A nanobody against a DUF3658 domain-containing protein

The target is a DUF3658 domain-containing protein from Lysinibacillus, possibly a single domain of it. Nothing here was measured: all structures and all changes in binding are a model's predictions.

Target sequence: MPENFYDSFIVKRLKEMHQEQGHVDFIQTGTFLLELLASMEKQPNIFYLEYRIRYLVYNGTLVLKGIPKSMRHYYVKLRQKTSLV

Starting nanobody: QVQLVESGGGLVQAGGSLRLSCAASGFLSNRIVWRWYRQAPGKEREWVAAIVVISGSTYYADSVKGRFTISRDNAKNTVYLQMNSLKPEDTAVYYCNVESVPDLRTAYNYWGQGTQVTVSA

Co-folded model of the target and the binder:
């Protein structure tokens, strides 16, 4: 079964933003959502994108910092693999 | 309330250049995405380019990468689309769009009336 289309796009865009910054650091979720909306040819509802971001935190793909009351109150980054073994 | 006015469209020969402008009135939020779309006769509206105001990040459809540049003048609340190396298939009505999410809870979408670009062979 194919993975969720938006999950792949979210991960790809976040990787690009980390590379542009020169290191992996937390990005405000609201700012990141605007980048996602701007970079997609066919945009979903912004709240659906946030729902997928929260799922990716839940499944361990992303790391969350802050209090997720609204999209401006927490930050995300890609989980690093450097802690293996 | 936000109003968008496009300008700069016209007739140009293939290989030529044209610069479109979109000026906004009525809002000053930094949580906005400006986009250009285009629609040729008998075709679906097609996304062309976007700019995120807060970060300055730009994004382009594959069909225009390397030829078109979106930019913004912070002082004038105006967005531009520089179109170089124009081809007849770029012929379309070009629309400016703003998506505003001022408090990150509600999204508002605003559209201009469009400006005609015609590229002759």

Residues are numbered sequentially along each chain, without an antibody numbering scheme.

The starting nanobody lies across a target helix and the loop after it. From CDR1, R31 and V33 rest on target L34. In CDR2, A50 meets target A38, V52 covers target L34 and E35, and S55, S57 and Y59 all hydrogen-bond to target E35, with Y59 also bonding to target R13. Binder R35 bonds to the backbone of target L37, while framework Y37 and W47 meet target Q43 and E41. In CDR3, V101 lies against target I46, and L104 against target G30, M71 and R72.

Step 1. V52->L/E99->R sends computed binding far down. Binder V52 sat on target L34 and E35, and binder E99 grazed target L37. The variant cannot be placed reliably on the target, so no new contacts explain the loss. The starting design remains the running best.

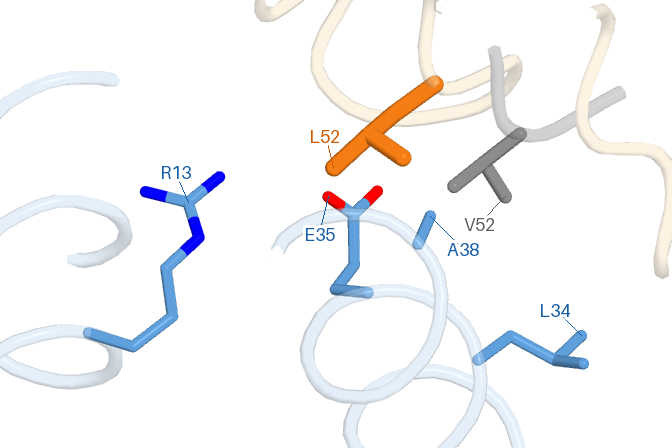
V52->L near target R13, L34, E35 and A38, with the old side chain gray, the new one orange and target residues blue. Dashes in these pictures mark polar contacts in a single prediction; some don't hold up in repeat predictions, and the text doesn't count them.

Step 2. L104->Y/T106->V is favored by the calculation and becomes the running best. Binder Y104 meets target G30, M71 and R72 as leucine did, and its flat ring may cover them more fully. Binder V106, like the threonine, only brushes target F47. Elsewhere, binder Y37 and E99 settle against target Q43 and L37, while binder R31 eases off target L34. The pair does not reveal each substitution's share.

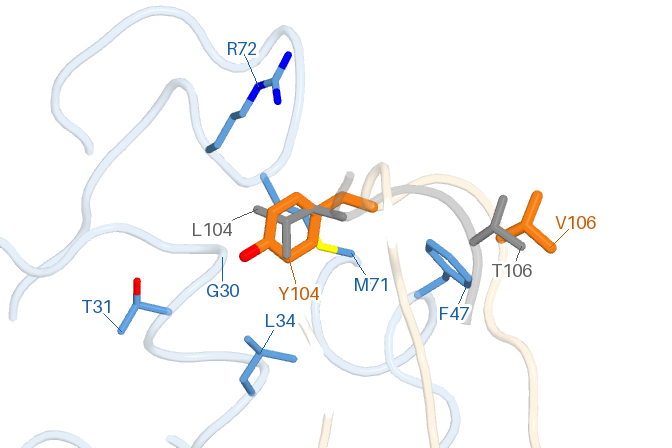
L104->Y/T106->V with target G30, F47, M71 and R72.

Step 3. With S57->K/N97->A, computed binding goes down. Hydrogen bonds from binder S57 to target E35 and from binder N97 to target Q43 disappear, as does the contact of binder V101 with target I46. The lysine forms a salt bridge with target E20 but approaches the positive target R13, apparently a poor exchange.

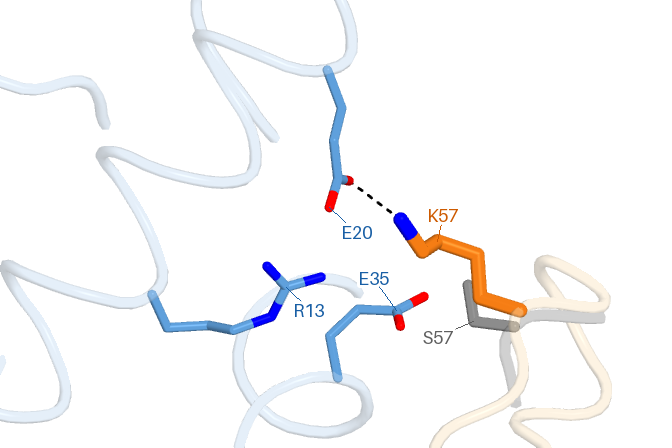
S57->K among target R13, E20 and E35.

Step 4. R31->S/N109->L leaves computed binding about level and is not kept. Either residue at binder position 31 only skims target L34. Leucine gives up the hydrogen bond from binder N109 to target Q43, which suggests that this bond contributes little.

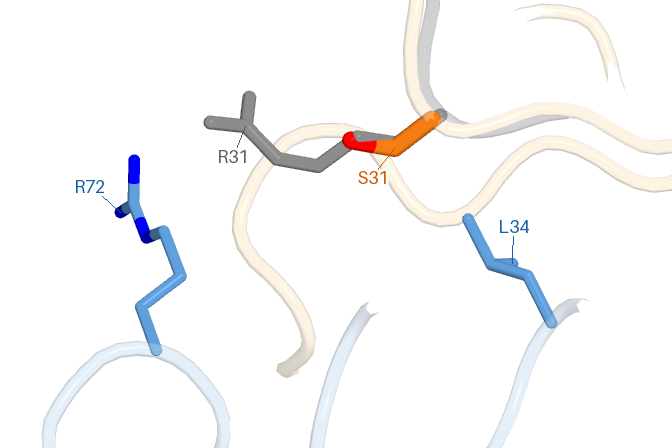
R31->S beside target L34 and R72.

Step 5. Computed binding goes up with I32->S/S55->T, and both substitutions are carried forward. Binder T55 keeps the hydrogen bond to target E35 and, with its extra methyl group, also rests against that residue. Binder S32 lightly touches target L34, where isoleucine had no lasting contact. Either change could account for the gain.

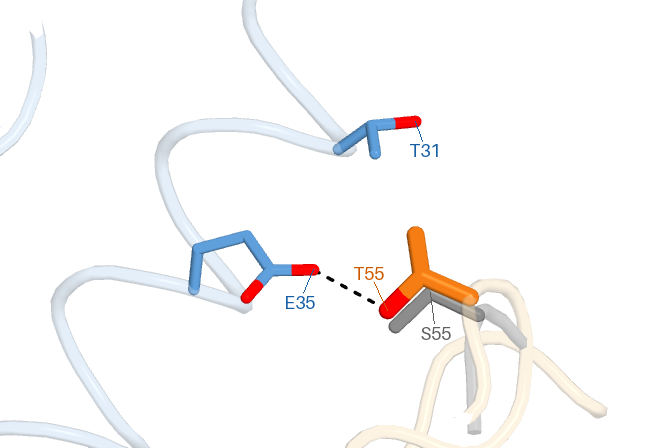
S55->T with target T31 and E35.

Step 6. T55->Y/Y59->K is strongly disfavored by the calculation. Both binder positions lose their hydrogen bonds to target E35, and the new tyrosine lies on target T31 instead. Binder K59 still reaches target A38 and S39, but sets a positive charge beside target R13 where there was a hydrogen bond. Lost bonds and repulsion probably add together.

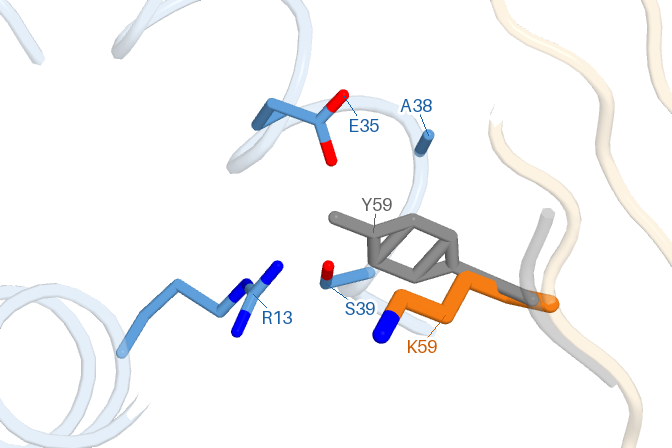
Y59->K facing target R13, E35, A38 and S39.

Step 7. After T55->P/Y104->N, computed binding goes down. Proline has no hydroxyl to offer target E35 and scarcely reaches it. The small, polar binder N104 meets target S70 and M71 but leaves target G30 and R72. Binder R31 now leans on target R72, apparently without making up the difference.

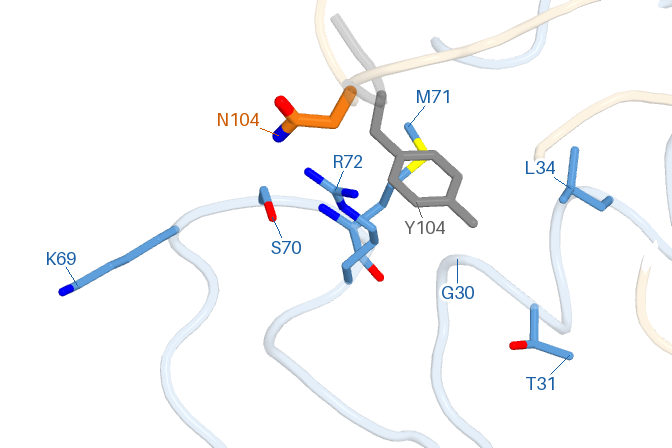
Y104->N with target G30, S70, M71 and R72.

Step 8. The calculation disfavors S57->G/Y59->K. Glycine removes one hydrogen bond to target E35, and lysine removes the tyrosine's bonds to target E35 and R13, again bringing like charges together. The hydroxyls around target E35 seem to matter, though neither substitution is tested alone.

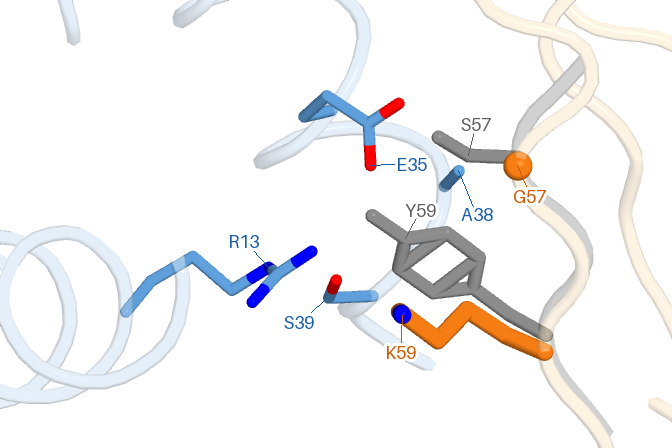
S57->G/Y59->K near target R13, E35, A38 and S39.

Step 9. A50->F/Y59->H takes computed binding sharply down. No dependable bound arrangement emerges, so any cause is conjecture. Binder A50 sat directly against target A38, where a phenyl ring may not fit, and histidine may be too short to bridge target R13 and E35 as binder Y59 did.

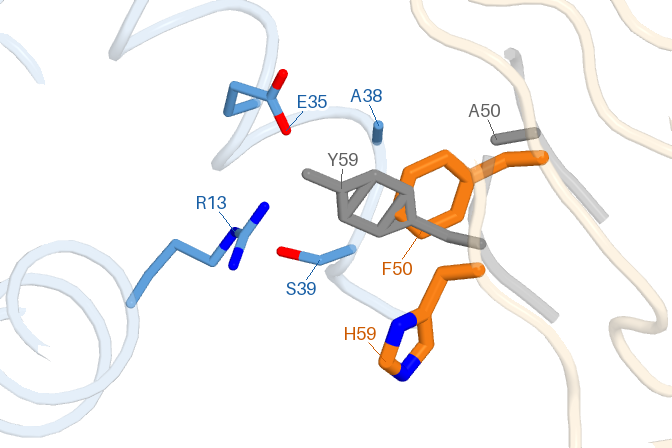
A50->F/Y59->H with target R13, E35, A38 and S39.

Step 10. With S57->D/Y59->T, computed binding goes far down, and the nanobody's position is again uncertain. Both original side chains bonded to target E35. Aspartate would put a negative charge beside that glutamate, and threonine would probably lack the reach of tyrosine.

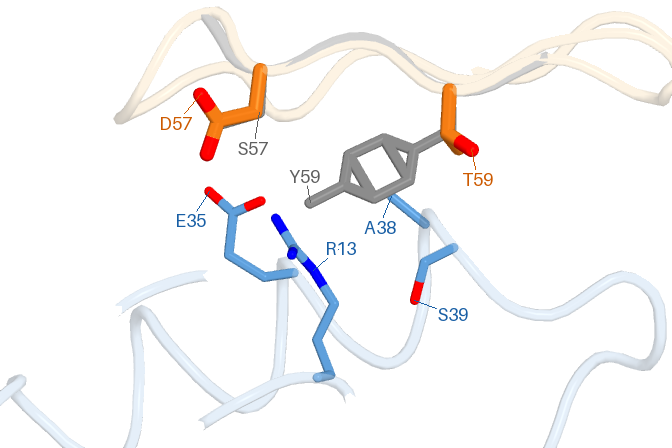
S57->D/Y59->T, with the variant laid onto the earlier design's pose, beside target R13, E35, A38 and S39.

Step 11. T55->S/Y104->F makes little difference to computed binding, and the running best stands. Binder S55 retains the hydrogen bond to target E35. Binder F104 covers target G30, M71 and R72 and also reaches target L34. Neither the threonine's methyl nor the tyrosine's hydroxyl appears essential.

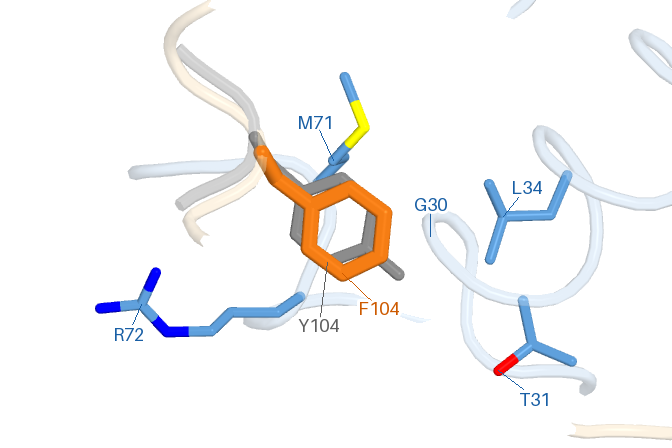
Y104->F against target G30, L34, M71 and R72.

Step 12. Computed binding is essentially unchanged by Y104->F/V106->T, which is not kept. Phenylalanine makes the same contacts as in step 11, and binder position 106 stays at the fringe of target F47. This suggests that the gain in step 2 owes more to the aromatic ring than to the valine.

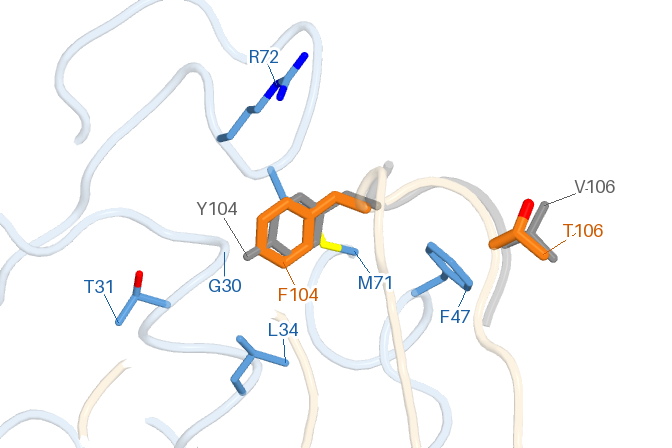
Y104->F/V106->T with target G30, L34, F47, M71 and R72.

Step 13. The calculation favors R31->V/E99->Y, which becomes the running best. Binder R31 had come to lie near target R72, a like charge; valine removes that pairing and rests on target L34. Binder Y99 keeps the contact with target L37, extends over target I46 and hydrogen-bonds to its backbone. Both substitutions remove a charge facing nonpolar surface, and both may help.

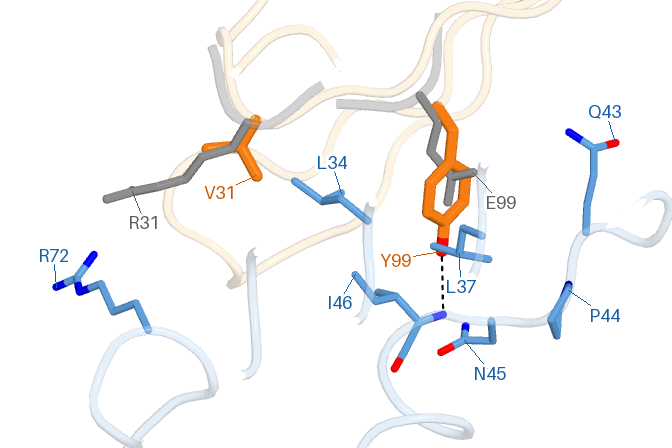
R31->V/E99->Y among target L34, L37, I46 and R72.

Step 14. S32->L/Y104->L drives computed binding far down. The tyrosine covered target G30, L34, M71 and R72, of which leucine keeps only R72. Binder L32 presses on target L34, but binder V31 and V101 lose their contacts with target L34 and I46. Since leucine at binder position 104 reached more of its patch in the starting design, the combination may be shifting the whole nanobody.

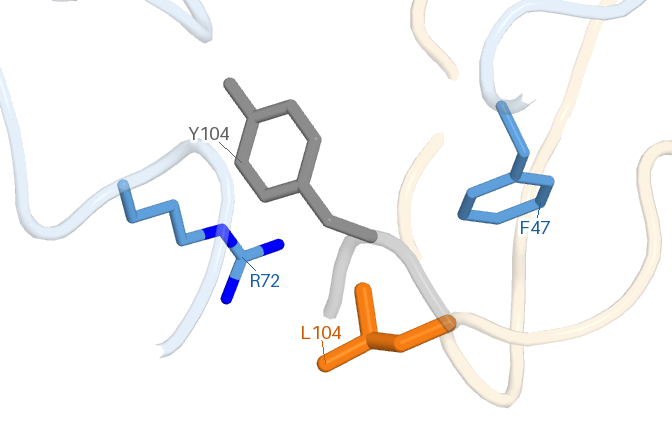
Y104->L near target F47 and R72, with the old binder laid onto the new pose.

Step 15. Y59->E/N109->Y is disfavored by the calculation. Binder E59 forms a salt bridge with target R13 and still meets target A38 and S39, while binder Y109 lies against target Q43. However, the hydrogen bond to target E35 is gone. Tyrosine's hydroxyl can both donate and accept, which probably suits an arginine and glutamate pair better than a charge matched to only one of them.

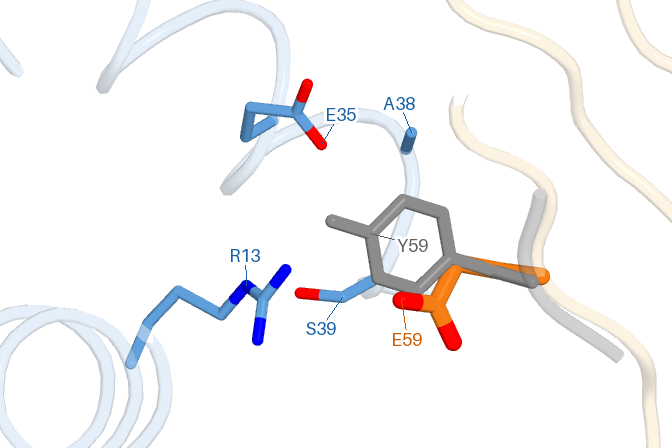
Y59->E facing target R13, E35, A38 and S39.

Step 16. Computed binding goes steeply down with T55->N/V101->L. Binder N55 still bonds to target E35, and binder L101 touches target M71 as well as I46, but binder Y99 loses its bond to the backbone of target I46. The larger leucine may nudge that tyrosine aside, although the contacts hardly explain so large a loss.

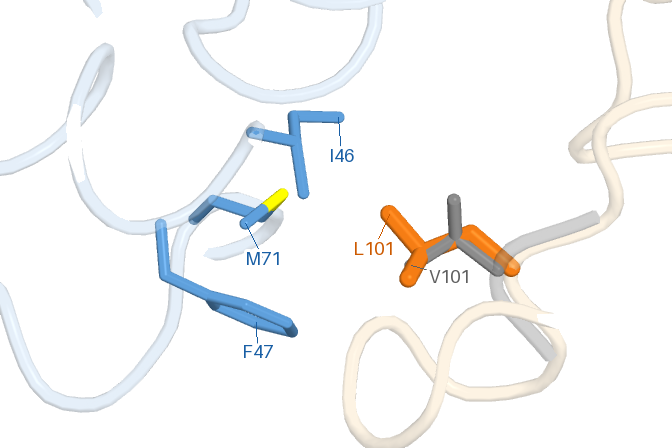
V101->L with target I46, F47 and M71.

The best design is that of step 13, whose computed binding is far above the start and whose interface is predicted with confidence. It carries R31->V/I32->S/S55->T/E99->Y/L104->Y/T106->V.

Final nanobody: QVQLVESGGGLVQAGGSLRLSCAASGFLSNVSVWRWYRQAPGKEREWVAAIVVITGSTYYADSVKGRFTISRDNAKNTVYLQMNSLKPEDTAVYYCNVYSVPDYRVAYNYWGQGTQVTVSA

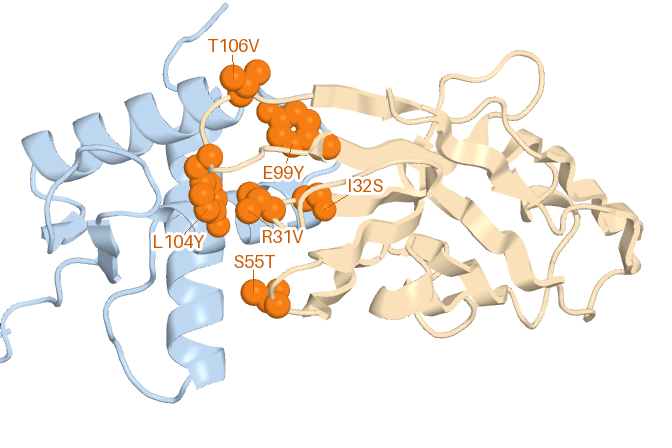
The whole final complex, with the target pale blue, the binder pale orange and side chains that differ from the start as orange spheres.

The predictions favor a binder that meets target E35 with neutral hydroxyls: threonine or serine at 55, serine at 57 and tyrosine at 59, the last also bonding to target R13. They favor an aromatic ring, tyrosine or phenylalanine, at binder position 104 over target G30, L34, M71 and R72. Binder V31 and Y99, favored as a pair, cover the nonpolar target L34, L37 and I46.

Compact binder residues V33, A50, V52 and V101 complete the modelled packing. Around them, binder R35 bonds to the backbone of target L37, binder Y37 and N97 bond to target Q43, and binder D103 forms a salt bridge with target R72. Binder positions 106 and 109 appear to matter less.

The calculation disfavors designs that put a charge at binder position 57 or 59, remove a hydroxyl from 55, 57 or 59, lose the ring at 104, or enlarge S32, A50, V52 or V101. Because the substitutions come in pairs, each of these cautions is an inference.